# Designing a nanobody against a Hyphomonas DUF6968 protein

The target is a DUF6968 domain-containing protein from Hyphomonas.

Target sequence: MTEVCVERRIECLVEGKWRSGRIAVMQPELDGEDWRCELDLDWPGYKKSYPVMGVDAYQALELALRVVPVEIMASESFCRGQLRLYAEQDLLNEERLYKAFHAQPYGKPS

Starting nanobody, numbered sequentially along the chain: QVQLVESGGGLVQVGGSLRLSCVVSGSVLYLLLLGWYRQAPGKRREMVADIYIDGDTRYAGSVKGRFTISRDNAKKTSYLQMNNVKPEDTGVYYCRLLSSGSYWGQGTQVTVSS

Predicted complex (target, then binder):
């Protein structure tokens, strides 16, 4: 059984109502010579789970966290403006998404 | 099947420059972290540089200011620009991908001569 290391609630607008979902990053575990950190994305209309590999537990966790905004941006829920985080923080565009995850937008022009 | 193929290795004079390329082929959803490692004879493989999917970079202290890692996501390629090379930069350079799996290239030889 893989334990949750960290998680964050995400909300999705479905037929006029905000429904809860979860972004979860599982406890990193040794996998051969590398480390494996499972990422679990689960909100209405979106369900995806896969490992993220790193050279140590720290990097596996770090990479799993870095991919979260990339996955959200690729979702139809994001494209339709139907996602928000706690305290009703909207995720209506790329700038708001990356700001909410304290990350630099992928491919941002200078 | 995911494969990483390095190219651009060879002989370079002390103080010179060389550019290594690594092309990722096969089915992978994201190129989360692309990296370069190197191994000199009789030494352990060491990290040289890596570049995250969001463009953030990290360098080993011994190459900082001289080497630059970059990526071209459209070509699924990472580059290592090696400037002002030193004899201690000699070794086999390996491309690495960390994603939903962990992958290594076969390596390319870089030899720094005086």
């Amino acid at each position: 059984m893989t334990e949750v290391c960290v998680e964050r609630r995400i909300e999705c607008l479905v037929e006029g109502k905000w429904r809860s979902g979860r972004i979860a990053v599982m406890q990193p575990e040794l996998d051969g010579e590398d480390w494996r950190c499972e990422l679990d994305l689960d909100w209405p209309g979106y369900k995806k789970s896969y490992p993220v590999m790193g050279v140590d537990a720290y990097q596996a966790l770090e990479l799993a966290l870095r991919v979260v905004p990339v996955e959200i941006m690729a979702s139809e829920s994001f494209c339709r403006g139907q996602l928000r985080l706690y305290a009703e923080q909207d995720l209506l565009n790329e700038e708001r998404l990356y700001k909410a995850f304290h990350a630099q937008p992928y491919g941002k022009p200078s | 099947q995911v494969q990483l193929v390095e190219s651009g290795g060879g002989l370079v004079q002390v103080g010179g420059s060389l550019r290594l390329s690594c092309v990722v082929s096969g089915s992978v959803l994201y190129l989360l972290l692309l990296g370069w490692y190197r191994q000199a004879p009789g030494k352990r493989r060491e990290m040289v540089a890596d570049i995250y999917i969001d463009g953030d970079t990290r360098y080993a202290g011994s190459v900082k200011g001289r080497f630059t890692i970059s990526r071209d996501n459209a070509k699924k390629t990472s580059y290592l620009q090696m400037n002002n090379v030193k004899p201690e930069d000699t070794g086999v350079y390996y491309c690495r991908l960390l994603s939903s799996g962990s992958y290594w290239g076969q390596g390319t030889q870089v030899t720094v001569s005086s």

Every structure here is a computer model, and each gain, loss or lack of change in binding is an estimate from computation rather than a measurement.

## The CDR loops and their target partners

What happens when Ile53Phe puts an aromatic ring into the nanobody's CDR2? The replacement is predicted to be neutral. Isoleucine rests against the target's Val70 and Tyr106. Phenylalanine keeps these partners and extends to Arg66 and Val67, while the binder's Asp56 also packs against Arg66. There is evidently room for a ring, but the wider contact brings no clear benefit. The starting design remains the template, the best design so far, on which the next round builds.

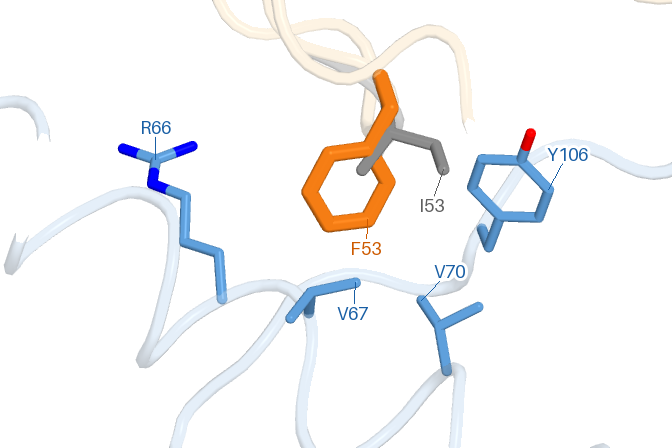
Ile53Phe near the target's Arg66, Val67, Val70 and Tyr106, with the old side chain in gray, the new one in orange and target residues in blue. Only one of the repeated predictions is pictured each time, with dashes for its possible hydrogen bonds; the discussion ignores those that don't recur across predictions.

And if the same position shrinks, with Ile53Val joined by Leu29Pro in CDR1? Predicted affinity is lower. Valine still meets the target's Tyr106 but no longer reaches Val70. Leu29 only grazes the target's Lys48 and Glu71, and proline settles against Tyr50 instead. Lost hydrophobic contact or a stiffened CDR1 could be responsible, and this round cannot separate them.

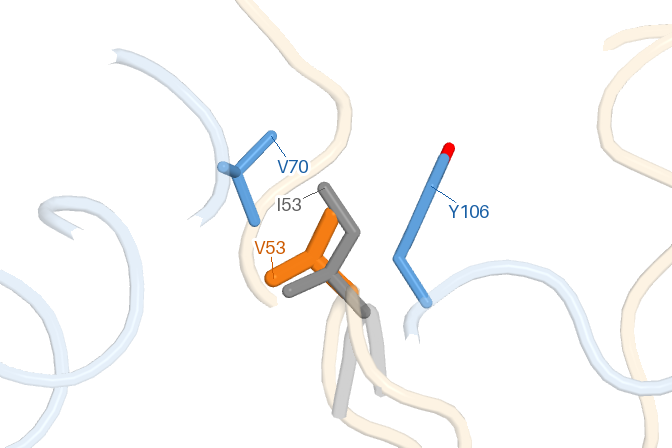
Ile53Val beside the target's Val70 and Tyr106.

How does the design fare with Arg96Ile, at the base of CDR3? Predicted binding is far weaker. Arg96 forms a salt bridge with Asp34 on a target strand, and the variant has no reliable modelled pose. Isoleucine has neither the charge nor the reach of arginine, which suggests that this pairing anchors the loop.

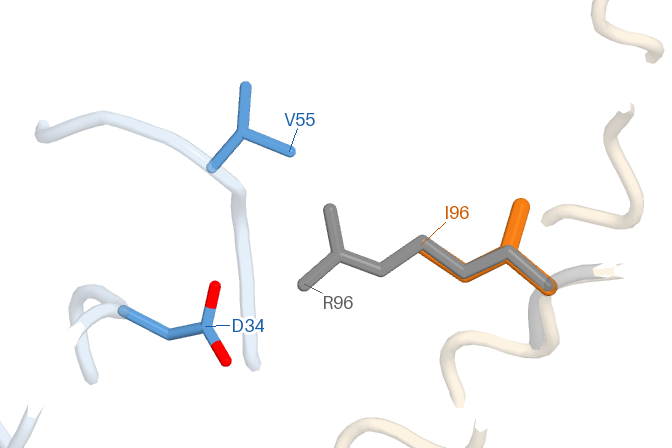
Arg96Ile laid onto the template's pose, with the target's Asp34 and Val55.

Does removing a CDR2 side chain with Asp50Gly matter? Predicted affinity is essentially unchanged. Asp50 only brushes the target's Gln59, and glycine makes no lasting contact. The salt bridge from the binder's Arg58 to the target's Glu62 also disappears, so neither interaction seems essential. The template keeps its aspartate.

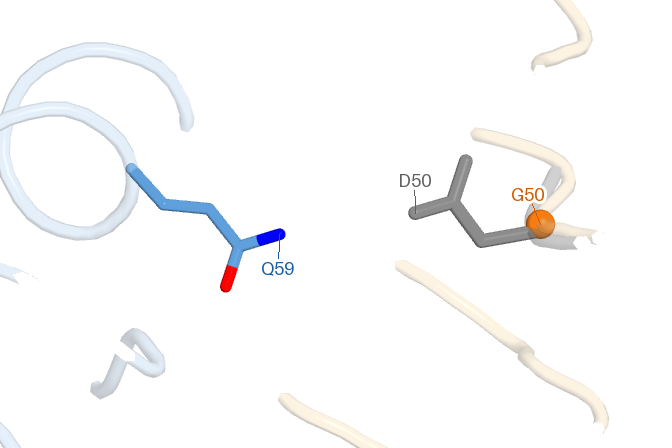
Asp50Gly near the target's Gln59.

What about Asp50Thr at that same position? This replacement is predicted to be strongly deleterious. The variant cannot be placed on the target with confidence, and losing a faint contact with the target's Gln59 does not explain that. Since glycine is tolerated, threonine's branching close to the backbone may disturb the nanobody's local structure.

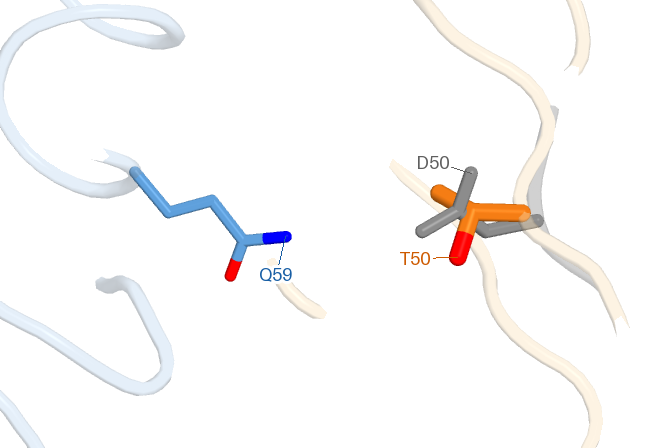
Asp50Thr laid onto the template's pose, beside the target's Gln59.

Can leucine and tyrosine trade places between CDR1 and CDR3, through Tyr30Leu and Leu98Tyr? Together they are predicted to impair binding severely. In the template, Tyr30 lies along Val67, Val70 and Glu71 of a target helix and hydrogen-bonds to Glu71, while Leu98 covers the target's Met53 and Gly54. The variant yields no dependable pose. Leucine cannot supply that hydrogen bond, and tyrosine may be too bulky at 98, but either replacement could carry the loss.

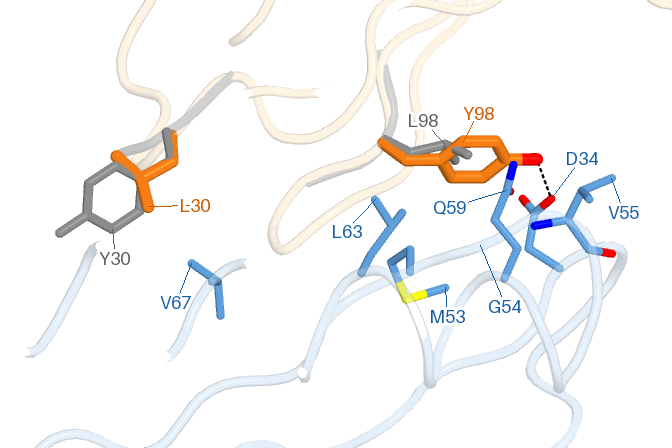
Leu98Tyr and Tyr30Leu among the target's Met53, Gly54, Leu63 and Val67.

What follows from combining Asp50Glu in CDR2 with Ser99Leu in CDR3? Predicted affinity is much lower. Asp50 has only its glancing contact with the target's Gln59, but Ser99 makes a backbone-to-backbone hydrogen bond with Met53 on a target strand. The variant's binding mode is unresolved. A larger side chain might upset that pairing, although the longer acid at 50 may also contribute.

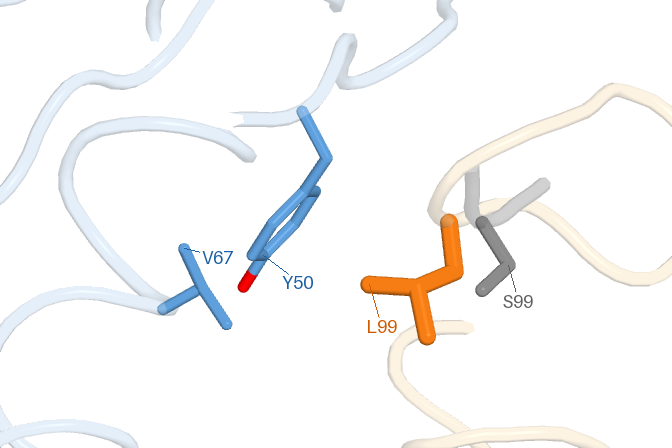
Ser99Leu with the target's Tyr50 and Val67.

How does CDR2 respond to Asp54Val? The replacement is predicted to impair binding. Aspartate forms a salt bridge with the target's Arg66, whereas valine merely skims Arg66, Gln104 and Tyr106. A short nonpolar side chain offers arginine no polar partner and apparently gains too little packing to compensate.

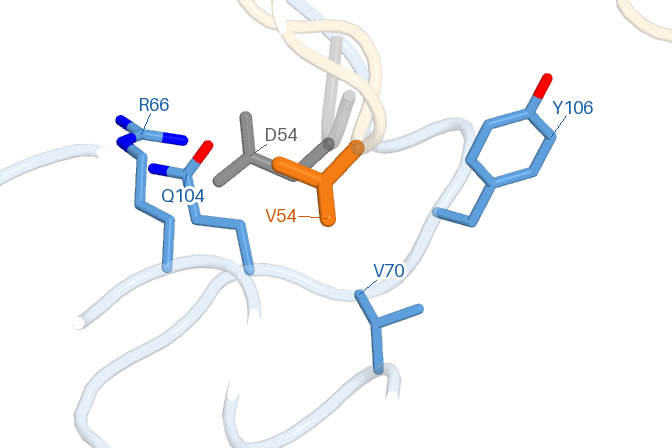
Asp54Val among the target's Arg66, Val70, Gln104 and Tyr106.

What does Ser99Val do on its own in CDR3? Predicted binding becomes much weaker. No trustworthy pose emerges, so the backbone bond from position 99 to the target's Met53 cannot be assessed. Valine has the same backbone groups as serine, so the likely trouble is indirect: its branched, nonpolar side chain may change how the loop sits.

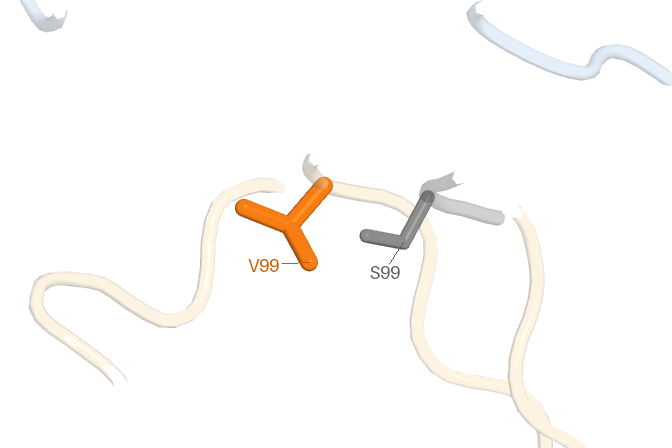
Ser99Val, with no target residue close enough to be drawn.

Where do Leu33Gly in CDR1 and Tyr52Arg in CDR2 take the design? The pair is predicted to be highly deleterious. Both original residues pack against the target's Leu63, and Tyr52 also lies against Glu62 and Arg66, hydrogen-bonding to Glu62. The variant finds no convincing placement. Glycine removes hydrophobic cover, and arginine would bring positive charge near the target's Arg66, so either could plausibly do harm.

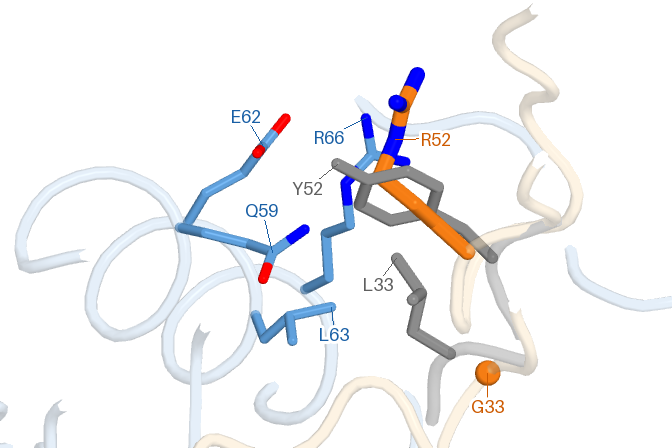
Tyr52Arg and Leu33Gly laid onto the template's pose, with the target's Gln59, Glu62, Leu63 and Arg66.

## The rim of the interface

What is the effect of Ser100Ile in CDR3? Predicted affinity is lower. Serine sits lightly against the target's Tyr50, Pro51 and Met53, while isoleucine packs on Tyr50. The binder's Arg58 also ceases to lie near the like-charged target Arg66. Both changes look favorable, so the contacts leave this result unexplained.

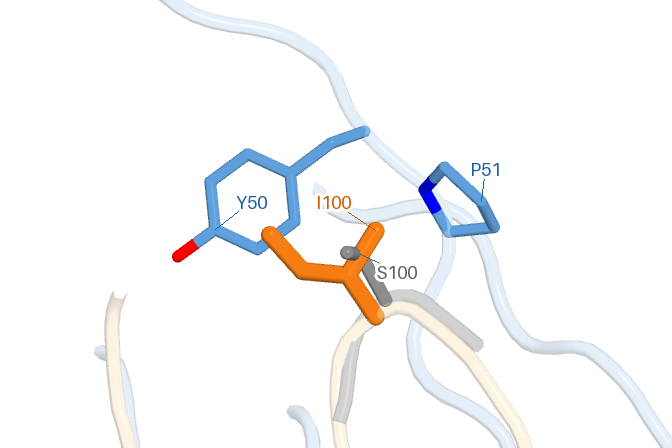
Ser100Ile beside the target's Tyr50 and Pro51.

Does Arg58His, at the end of CDR2, shift the balance? Its predicted effect is neutral. Arg58 pairs with the target's Glu62 but also lies close to the positive Arg66. Histidine engages neither, and the binder's Tyr52 gains a hydrogen bond to the target's Gln59. Giving up an attraction along with a repulsion may roughly cancel out. Arginine stays in the template.

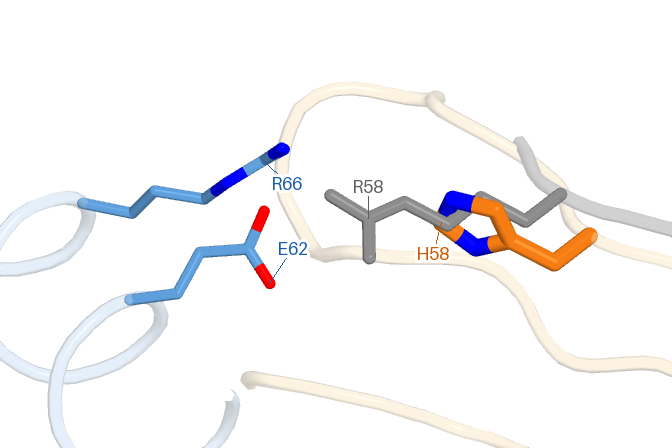
Arg58His with the target's Glu62 and Arg66.

## The helical face and neighboring strand

How do Ile53Tyr in CDR2 and Ser99Met in CDR3 work together? They are predicted to be deleterious. Tyrosine retains contact with the target's Val70 and Tyr106, packs on Arg66 and hydrogen-bonds to that residue's backbone. Methionine preserves the backbone bond to the target's Met53 and adds packing on Tyr50. However, the binder's Leu32 loses the target's Val52. The new contacts may come at the expense of fit along the strand, though neither replacement can be singled out.

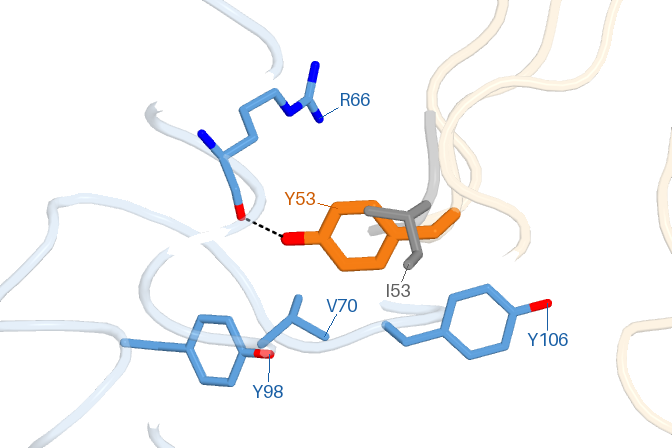
Ile53Tyr near the target's Arg66, Val70, Tyr98 and Tyr106.

What happens if Leu33Arg introduces a charge into CDR1? It is predicted to impair binding greatly. Leucine packs against the target's Leu63, and with arginine the model cannot settle on a credible complex. Burying a charged group against this hydrophobic part of the helix is probably costly.

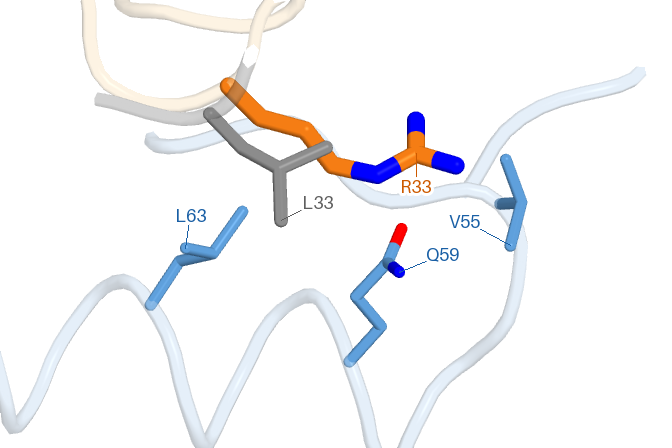
Leu33Arg with the target's Val55, Gln59 and Leu63.

How does Tyr52Gln behave in CDR2? Predicted affinity falls sharply. Tyrosine spans the target's Glu62, Leu63 and Arg66, and its replacement leaves the pose uncertain. Glutamine can form hydrogen bonds but lacks a broad, rigid face. As arginine here also belongs to a variant with much weaker predicted binding, the aromatic ring seems important.

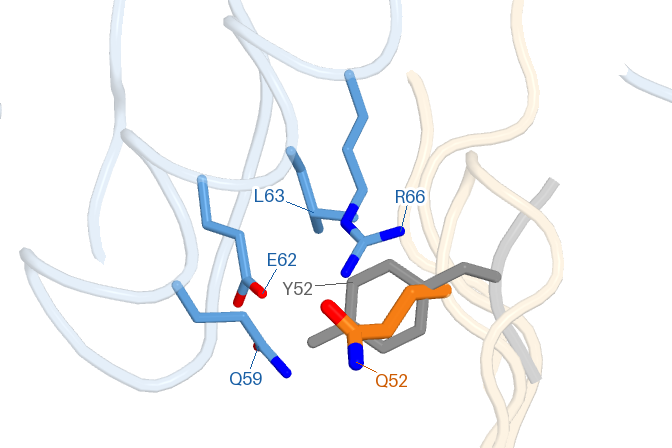
Tyr52Gln laid onto the template's pose, with the target's Gln59, Glu62, Leu63 and Arg66.

What does the same amide side chain do nearby, in Asp54Gln? It is predicted to be beneficial. The salt bridge with the target's Arg66 gives way to hydrogen bonds with both its side chain and its backbone, along with packing on Tyr106. Considering valine's result, this position seems to need a polar partner for Arg66, though not necessarily a charged one. Glutamine's extra length may allow the better fit. This variant becomes the template.

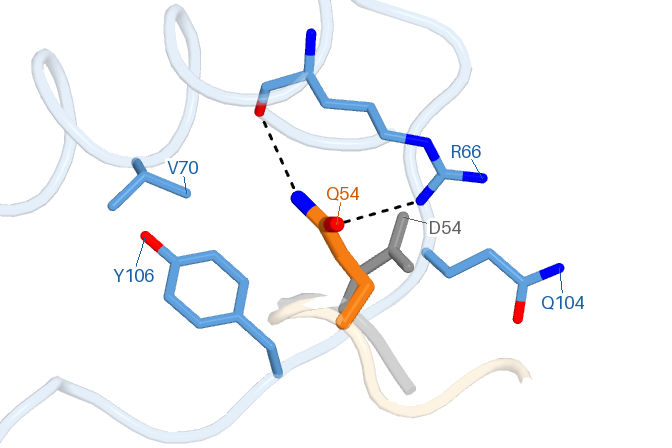
Asp54Gln among the target's Arg66, Val70, Gln104 and Tyr106.

What comes of enlarging CDR1 with Tyr30Trp and Leu33Tyr? Predicted binding is stronger. Like the tyrosine before it, Trp30 covers the target's Val67, Val70 and Glu71 and hydrogen-bonds to Glu71, but it also reaches Ala74. Tyr33 maintains the packing on the target's Leu63. Elsewhere, the binder's Gln54 gains packing against Arg66, while its Tyr52 loses both packing and hydrogen bonding with Glu62. Broader aromatic cover of the helix is a plausible reason for the gain, but neither replacement is tested alone. Both are carried into the template.

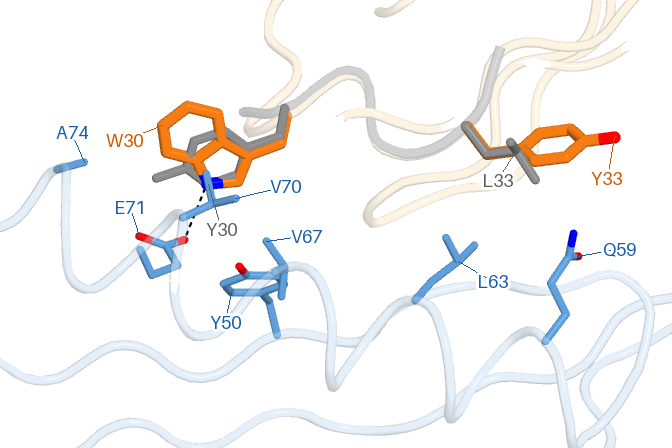
Tyr30Trp and Leu33Tyr with the target's Leu63, Val67, Val70, Glu71 and Ala74.

## The flanks of the loops

What does another CDR1 ring do, with Leu29Phe? Predicted binding stays about the same. In the current template Leu29 packs against the target's Tyr50, and phenylalanine keeps this contact while adding Lys48. Extra bulk at this edge appears to be tolerated without being useful, so leucine remains.

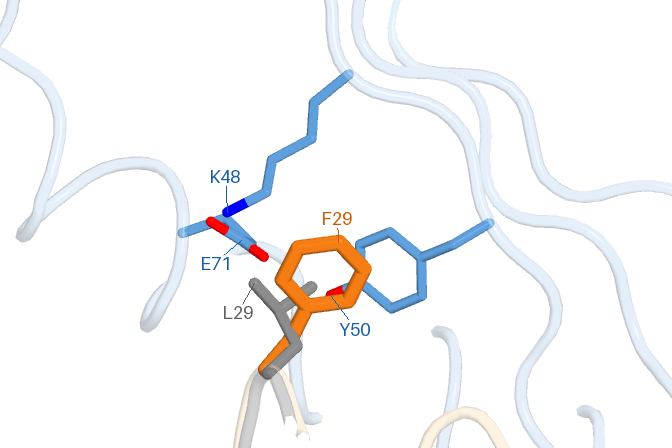
Leu29Phe near the target's Lys48, Tyr50 and Glu71.

How do Gly55Leu in CDR2 and Gly101Ser in CDR3 affect the design? Predicted affinity is far lower. Gly55 has no persistent target contact and Gly101 only grazes the target's Met53, yet the variant lacks a reliable pose. Direct contacts cannot account for this. Glycine permits backbone angles that other residues disfavor, so one or both loops may depend on it for their shape.

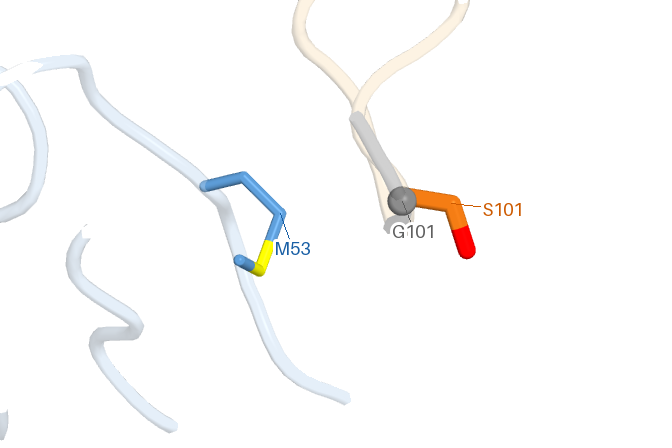
Gly101Ser beside the target's Met53.

## What the predictions favor

The best design overall carries Tyr30Trp, Leu33Tyr and Asp54Gln. Its predicted binding is far stronger than that of the starting nanobody, and its interface is modelled with moderate confidence.

Final sequence: QVQLVESGGGLVQVGGSLRLSCVVSGSVLWLLYLGWYRQAPGKRREMVADIYIQGDTRYAGSVKGRFTISRDNAKKTSYLQMNNVKPEDTGVYYCRLLSSGSYWGQGTQVTVSS

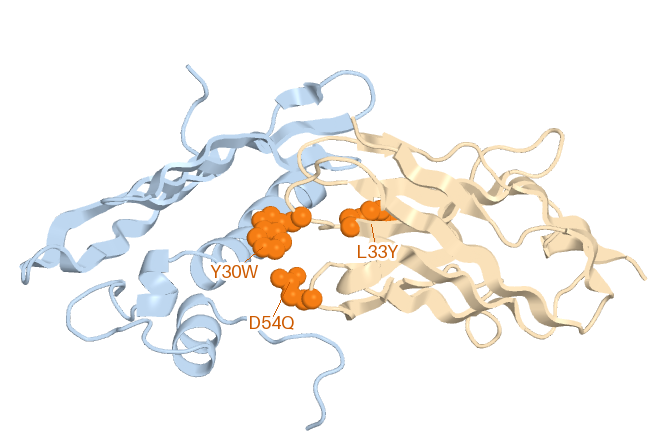
The whole final complex, with the target in pale blue, the binder in pale orange and the side chains that differ from the start as orange spheres.

Along the target's helix, the predictions favor broad, uncharged side chains. The binder's Trp30 covers Val67 through Ala74 and donates a hydrogen bond to Glu71. Its Leu32, Tyr33, Tyr52 and Leu98 gather around the target's Leu63, with Tyr52 also hydrogen-bonding to Gln59. At binder position 53, isoleucine or phenylalanine serves equally well against Val70. The target's Arg66 suits polar partners: glutamine at 54, supported by a salt bridge from Asp56.

On the target's strands, the models favor keeping the binder's Arg96 and Ser102 paired with Asp34, its Leu98 over Met53 and Gly54, and its small Ser99 bonded backbone to backbone with Met53.

The predictions argue against arginine at binder position 33, threonine at 50, loss of the ring at 52, valine at 54, loss of the arginine at 96, hydrophobic replacements at 99 or 100, and replacing the glycines at 55 and 101 together. Positions 29 and 58 appear more forgiving, and added contact alone is no assurance of higher predicted affinity.